# Design review: a minibinder for CXXC motif containing zinc binding protein

The target was CXXC motif containing zinc binding protein, from Euteleostomi.

Target sequence: MGKIALQLKATLENVTNLRPVGEDFRWYLKDSVALKGARGSASMVQKCKLCARENSIEILSNTIKPYNTEDNEKFKTIVEFECRGLEPVDFQPQAGFAAEGTESGTFFGDINLQEKDWTDYDEKAQESVGIYEVTHQFVRC

Starting binder: PRIRAELTDRPYIQADGKTFGVLVRITAEEPLTDAEWEAAAREVMRAFGAANPGVDPDSLSFYLEPDEEPPEDGLPSRIAVIEFRRKR

Predicted complex (target, then binder):
């Protein structure tokens, strides 16, 4: 296998520098292939495909990049993975994102994108802010 | 107490590139005390490590969270978040 890029696309309202924050930020990667033929009522007998020796998925930390105003409504690579033996098929954004008001610099932390959108109010700029229609794709690179 | 454990479809990789996590739904046939939930989660964590030899057994840890998507039958449930590192 090779490198896989995770690309994000979103509509930004009055925010920029949308990014994961922290060493404990979690990339939730759904792997529907891992569930084939492994249907059991006792899930502890199911193997975790991410745990098998023949499989590996490695985050390339130096490829993590923010999603900025100039990226608005376009796909941009925000992280790359090195994969062997398996291929991520879906990504579920959750909590742990941060962004700033485009003009004001107001910090917004602990942004949760689980619902593929987020809204708040920028007191310094006196305007609403938001992130909408969050989608993703994987591209071999 | 009798429990069921189900590996959910939400594995994750932490940004540190070294720590992996899985979310396991634990369902009990009757209400459990906090201590009983902890014991159940520890048993599930050990079973997970045993079933997955690529996991470094010394790296295993867990904590419990509420189950925000509880089973429809109304049985008590919790989410065990199991974190680990792979063997080199």
């Amino acid at each position: 296998m090779g490198k896989i890029a995770l690309q994000l696309k979103a509509t930004l309202e009055n925010v920029t520098n949308l990014r994961p924050v922290g060493e404990d930020f979690r990339w939730y990667l759904k792997d529907s292939v891992a569930l084939k033929g492994a249907r059991g009522s006792a899930s502890m007998v199911q193997k975790c495909k991410l745990c098998a020796r023949e499989n590996s998925i490695e985050i390339l930390s130096n490829t993590i990049k923010p999603y900025n105003t100039e990226d608005n409504e376009k796909f941009k690579t925000i992280v790359e993975f090195e994969c062997r033996g398996l291929e991520p098929v879906d990504f579920q954004p959750q909590a742990g994102f941060a962004a700033e008001g485009t003009e004001s610099g107001t910090f917004f932390g602990d942004i949760n994108l689980q619902e593929k959108d987020w809204t708040d109010y920028d007191e310094k700029a006196q305007e609403s802010v938001g992130i909408y229609e969050v989608t993703h794709q994987f591209v071999r690179c | 107490p009798r429990i069921r454990a189900e590996l959910t479809d939400r594995p994750y990789i932490q940004a540190d590139g070294k720590t992996f996590g899985v979310l396991v739904r634990i369902t009990a046939e009757e209400p459990l005390t906090d201590a009983e939930w902890e014991a159940a989660a520890r048993e599930v964590m050990r079973a997970f490590g045993a079933a997955n030899p690529g996991v470094d057994p010394d790296s295993l840890s867990f904590y419990l969270e509420p189950d925000e998507e509880p089973p429809e039958d109304g049985l008590p449930s919790r989410i065990a978040v199991i974190e680990f590192r792979r063997k080199r």

All structures and binding effects described here were predicted computationally, and none was measured.

## 1. Asp9Trp

With Asp9Trp, the binder was predicted to bind far less strongly. The aspartate, in a loop, had only grazed target Lys30 and Leu35. The candidate could not be placed reliably on the target, so the starting binder remained the working design.

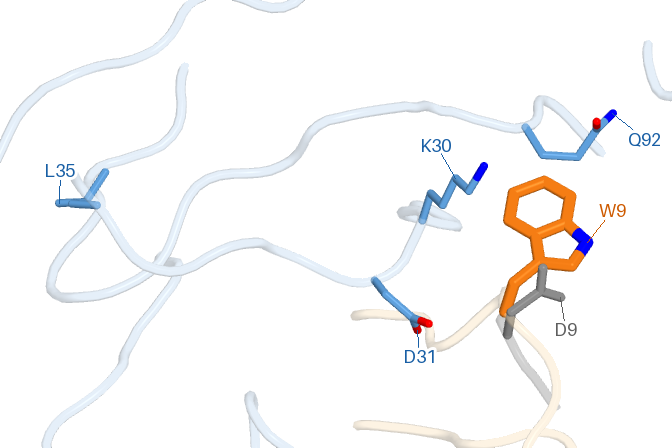
Asp9Trp, with the old side chain gray, the new one orange, and target Lys30, Asp31 and Leu35 blue. Each close-up shows one of several predicted models, with close polar atoms joined by dashes; the description keeps to bonds found in a majority of the models.

## 2. Ile13Tyr

Ile13Tyr seemed unfavorable to predicted binding. This second-strand position kept its backbone hydrogen bond to target Trp27 and its packing against Leu29 and Ile57, but traded Ile59 for Leu50. That hydrophobic patch may suit a branched aliphatic side chain better than a larger, hydroxyl-tipped ring.

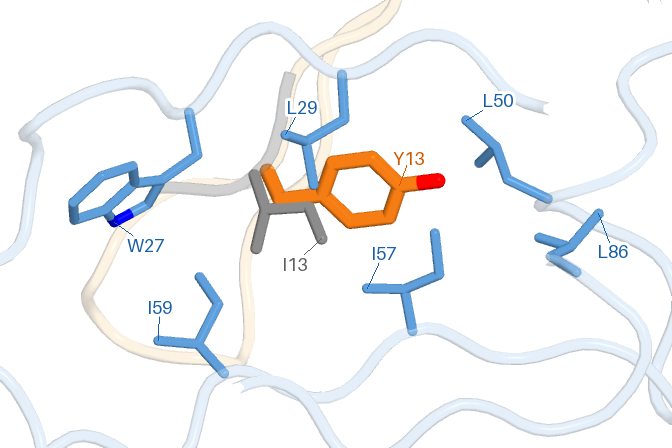
Ile13Tyr with target Trp27, Leu29, Leu50, Ile57 and Ile59.

## 3. Ala51Leu

The Ala51Leu candidate was modelled as a weaker binder than the working design. The first-helix alanine had made a backbone hydrogen bond to target Lys47, which leucine merely brushed. The extra bulk may have held the helix away.

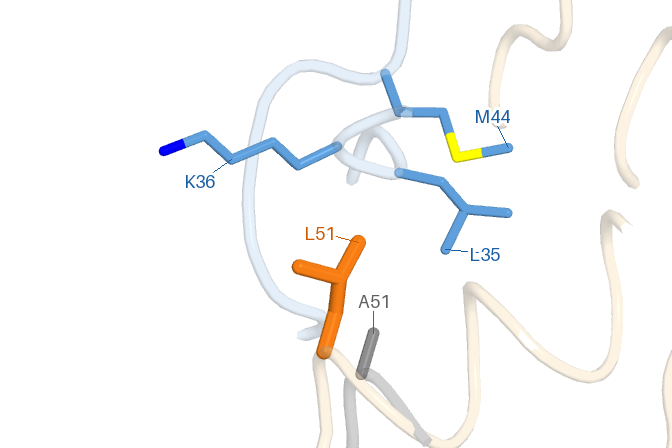
Ala51Leu with target Leu35, Lys36 and Met44.

## 4. Leu7Arg

The computed effect of Leu7Arg on binding was unfavorable. The first-strand leucine had lightly touched target Met44 and Gln46, whereas arginine lay against Val33 and Leu35. Placing a charge beside those nonpolar residues may have cost more than the packing returned.

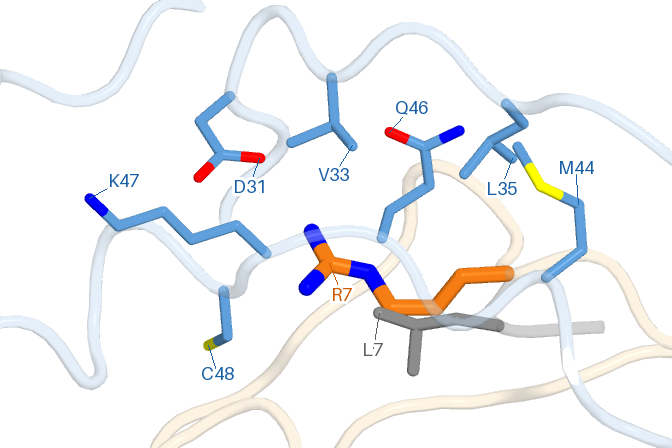
Leu7Arg with target Val33, Leu35, Met44 and Gln46.

## 5. Asp9Leu

The binder with Asp9Leu fell far short of the working design in the predictions. Aspartate's glancing contact with target Lys30 and Leu35 gave way to an uncertain binding arrangement. Together with the tryptophan result, this suggested that the loop position tolerated hydrophobic side chains poorly.

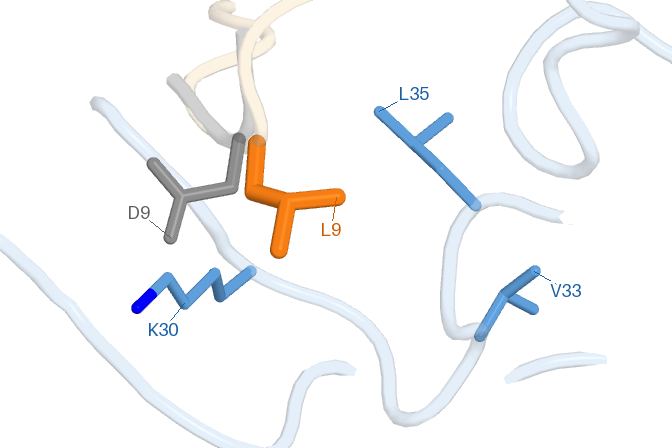
Asp9Leu with target Lys30, Val33 and Leu35.

## 6. Arg4Lys

For Arg4Lys, binding was expected to deteriorate. The first-strand arginine had just reached target Ser41, and lysine found no lasting partner. Keeping the positive charge was not enough, though so faint a contact hardly explained the loss.

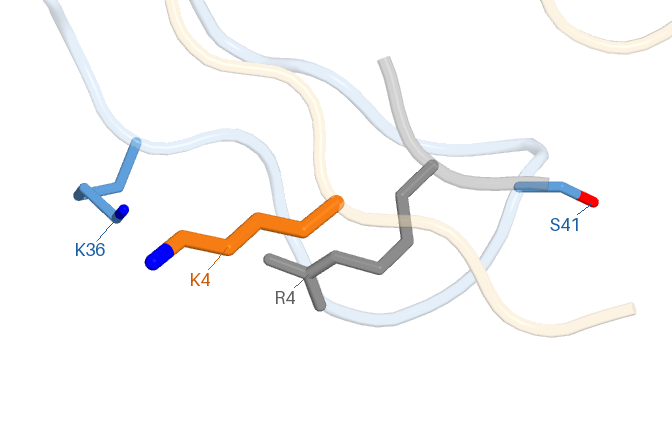
Arg4Lys with target Lys36 and Ser41.

## 7. Gln14Glu

Once given Gln14Glu, the binder was predicted to bind less strongly. This second-strand residue still rested against target Asp24 and gained a salt bridge to Arg26. Repulsion from the acidic Asp24 may have outweighed the new pairing.

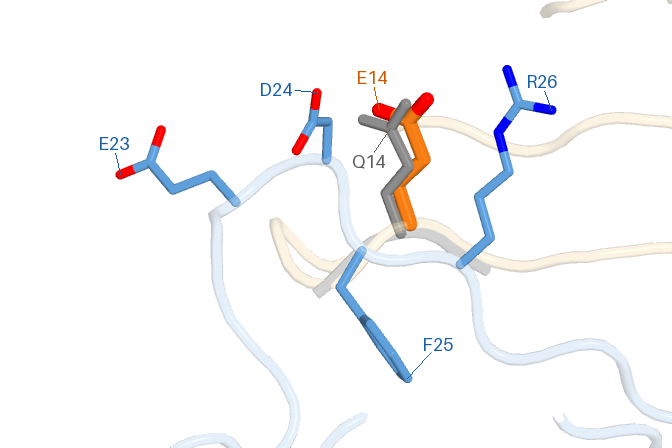
Gln14Glu with target Glu23, Asp24 and Arg26.

## 8. Glu6Arg

Placed in the working design, Glu6Arg appeared to weaken modelled binding. Neither side chain at this first-strand position engaged the target consistently, so the contacts did not explain the cost of reversing the charge.

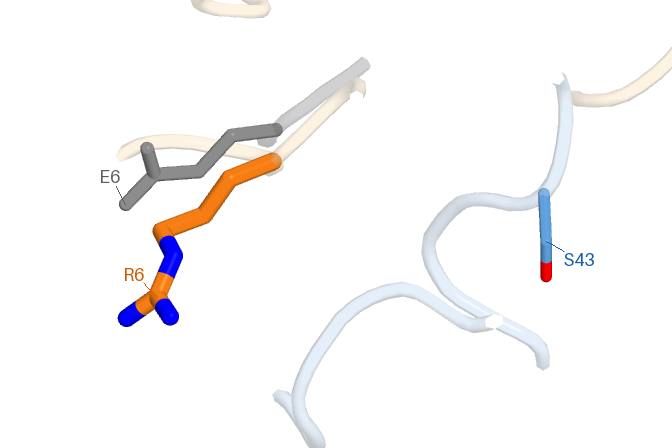
Glu6Arg with target Ser43.

## 9. Phe62Trp

The Phe62Trp candidate was a stronger predicted binder and became the working design. Neither ring, on the fourth strand, made sustained contact with the target. Elsewhere, binder Ala5 and Asn52 gained hydrogen bonds to target Gln46, and binder Pro11 settled against target Leu29. The larger ring may have acted indirectly by adjusting the binder's own packing.

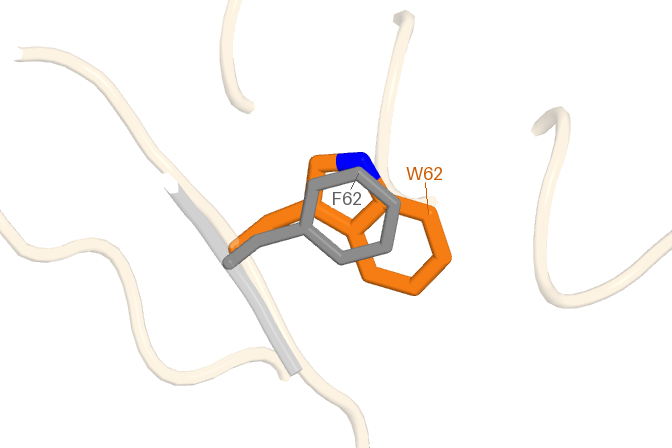
Phe62Trp, with no target residue near enough to be drawn.

## 10. Ala15Trp

Ala15Trp had a strongly unfavorable computed effect on binding. The loop alanine had formed backbone hydrogen bonds with target Glu23 and Phe25. Tryptophan kept the Phe25 bond and reached target Pro20 and Ile64, but both it and binder Asp16 lost their bonds to Glu23. Binder Ala5 also lost its contacts. A small residue probably allowed the backbones to meet.

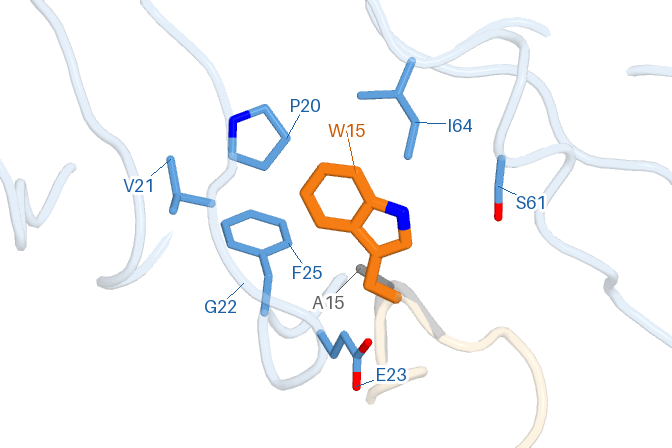
Ala15Trp with target Pro20, Glu23, Phe25 and Ile64.

## 11. Gly21Ala

The binder with Gly21Ala was predicted to underperform the working design by a wide margin. The third-strand glycine had no regular target partner, and the candidate yielded no dependable complex. The binder's fold may have lacked room for a methyl group, although the contacts could not establish this.

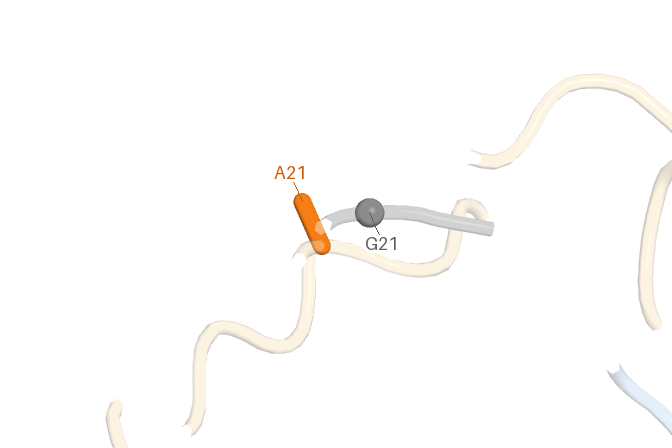
Gly21Ala, with no target residue within drawing range.

## 12. Glu43Phe

For Glu43Phe, modelled binding deteriorated sharply. Neither residue at this first-helix position held a target contact. Among other shifts, binder Ala5 lost its hydrogen bond to target Gln46, while binder Arg86 gained one to the backbone of target Cys51. These changes did not clearly account for so large a drop.

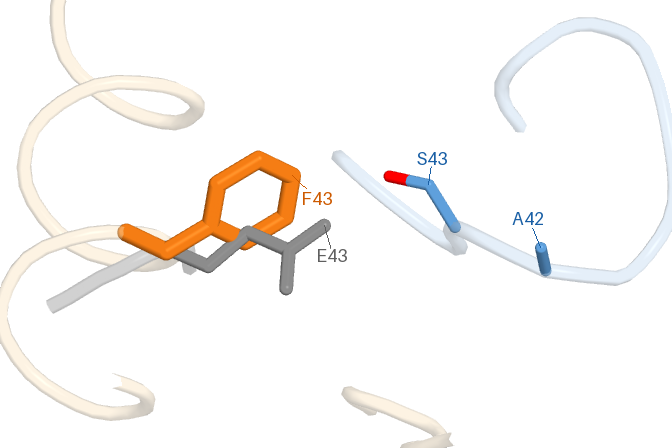
Glu43Phe with target Ala42 and Ser43.

## 13. Asp9Asn

With Asp9Asn, the binder was expected to bind less strongly. In the working design, the aspartate now sat near the similarly charged target Asp31. Asparagine removed that pairing and leaned on target Lys30, but binder Ala5 left target Met44 and binder Pro11 traded target Val33 for Leu50. The loss was milder than with tryptophan or leucine, suggesting that the loop preferred a small polar residue, especially aspartate.

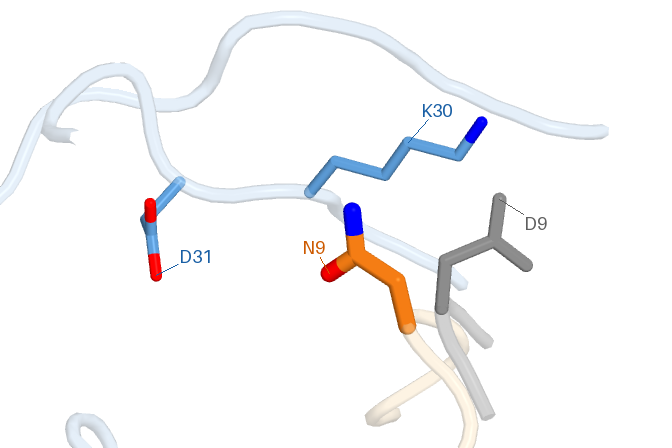
Asp9Asn with target Lys30 and Asp31.

## 14. Tyr12Ser

Tyr12Ser seemed highly unfavorable to predicted binding. The second-strand tyrosine had lain against target Arg26 and Tyr28, and with serine no convincing placement emerged. Serine was probably too small to cover that surface.

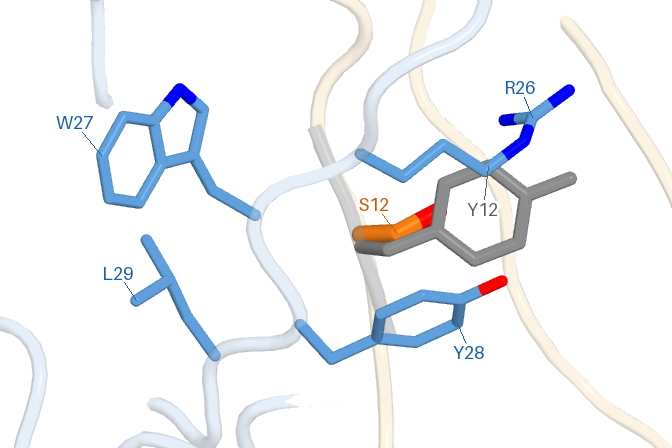
Tyr12Ser with target Arg26, Trp27, Tyr28 and Leu29.

## 15. Tyr12Leu

The Tyr12Leu candidate was modelled as a much weaker binder than the working design. Leucine still met target Arg26 and Tyr28, and binder Tyr63 and Glu65 gained contacts there. Read alongside serine, this suggested a need for tyrosine's flat ring, which can stack on arginine and aromatic side chains.

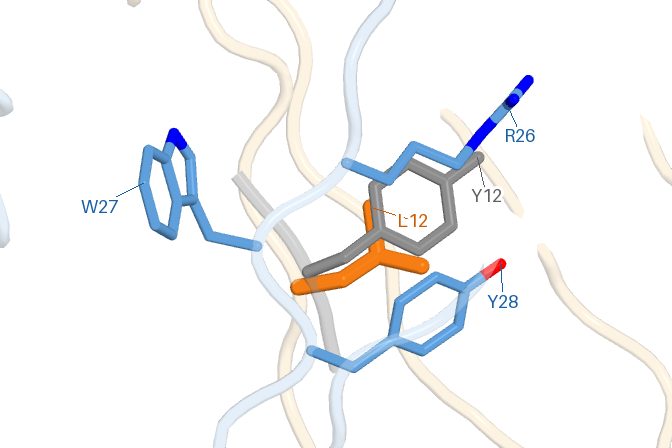
Tyr12Leu with target Arg26, Trp27 and Tyr28.

## 16. Arg4Trp

The computed effect of Arg4Trp on binding was very unfavorable. Arginine had no persistent contact in the working design, whereas tryptophan reached target Arg39 and Gly40. However, binder Ala5 lost target Met44 and Gln46, and binder Pro11 lost target Leu29. As with lysine, replacing arginine may have unsettled the first strand.

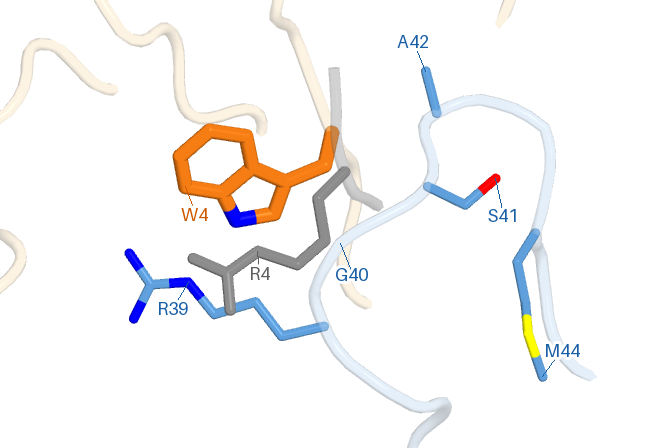
Arg4Trp with target Arg39, Gly40 and Met44.

## 17. Arg86Val

The binder with Arg86Val trailed far behind the working design in predicted binding. From its loop near the C-terminus, arginine had hydrogen-bonded to the target backbone at Leu50, Ala52 and Asn55. Valine only skimmed target Leu50 and Cys51. Its short side chain cannot donate hydrogen bonds, which probably explained much of the loss.

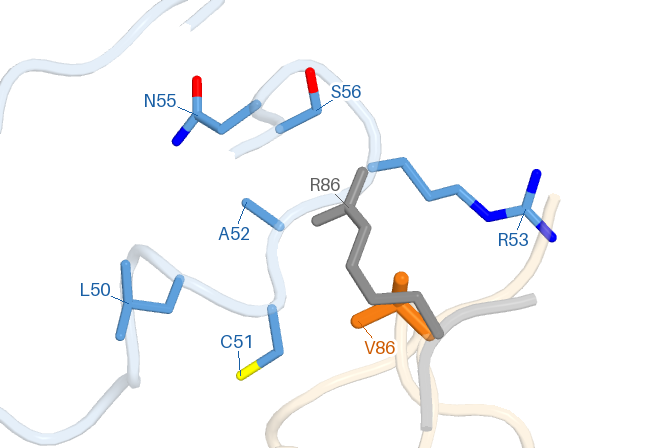
Arg86Val with target Leu50, Cys51, Ala52 and Asn55.

## 18. Pro11Phe

For Pro11Phe, predicted binding improved greatly, and the substitution was kept. The second-strand proline had touched target Leu29 and Val33. Phenylalanine retained the backbone hydrogen bond to Leu29 and spread across Leu29, Lys30, Asp31, Leu35, Leu50 and Ile57, apparently filling a largely hydrophobic hollow. Binder Leu7 and Phe84 also gained packing against target Cys48 and Leu50, respectively, and the charge on binder Asp9 no longer sat close to target Asp31.

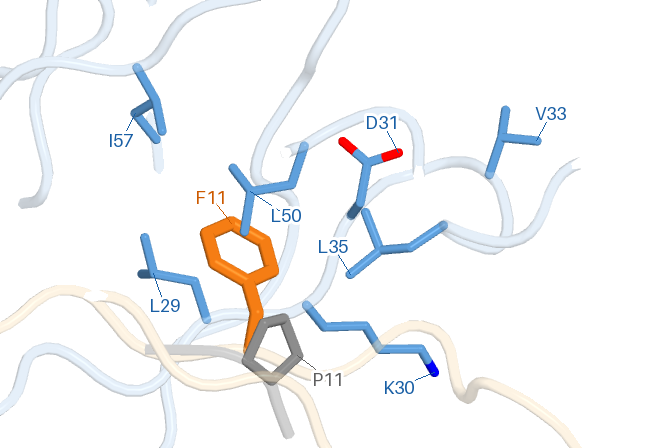
Pro11Phe with target Leu29, Val33, Leu35, Leu50 and Ile57.

## The resulting design

The best design combined Phe62Trp and Pro11Phe. It was predicted to bind far better than the start, with a confidently modelled interface.

Final binder: PRIRAELTDRFYIQADGKTFGVLVRITAEEPLTDAEWEAAAREVMRAFGAANPGVDPDSLSWYLEPDEEPPEDGLPSRIAVIEFRRKR

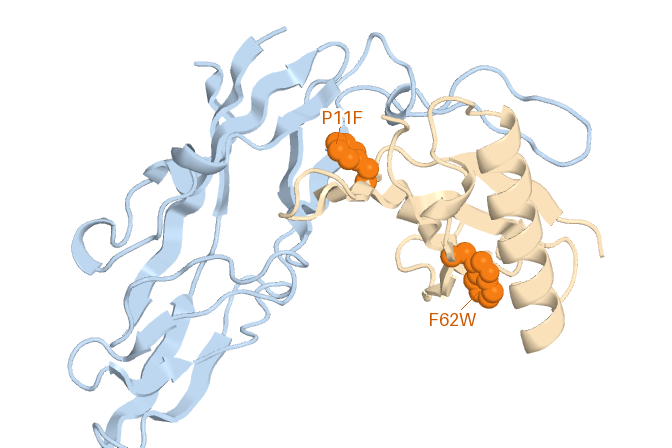
The final complex, with the target pale blue, the binder pale orange, and the Pro11Phe and Phe62Trp side chains as orange spheres.

## What the target wants from a binder

The predictions favored a binder strand and adjoining loop paired with the target backbone at Glu23, Phe25, Trp27 and Leu29. Along that stretch of the binder, they preferred phenylalanine at 11 for the target's leucine-rich patch, tyrosine at 12 against target Arg26 and Tyr28, and isoleucine at 13 against target Ile57 and Ile59. Neutral glutamine suited position 14, and small alanine suited 15.

Elsewhere on the binder, they favored arginine at 86 to bond with the target backbone around Leu50 and Asn55, alanine at 51 and leucine at 7. Tryptophan at 62 appeared to help indirectly.

The predictions argued against added bulk at binder positions 15, 21 and 51, and against new charges at 7 and 14. They also favored keeping binder Arg4, Glu6, Asp9 and Glu43, although these had little target contact when tested. New contacts alone were a poor guide, since several candidates gained them and were still predicted to bind more weakly.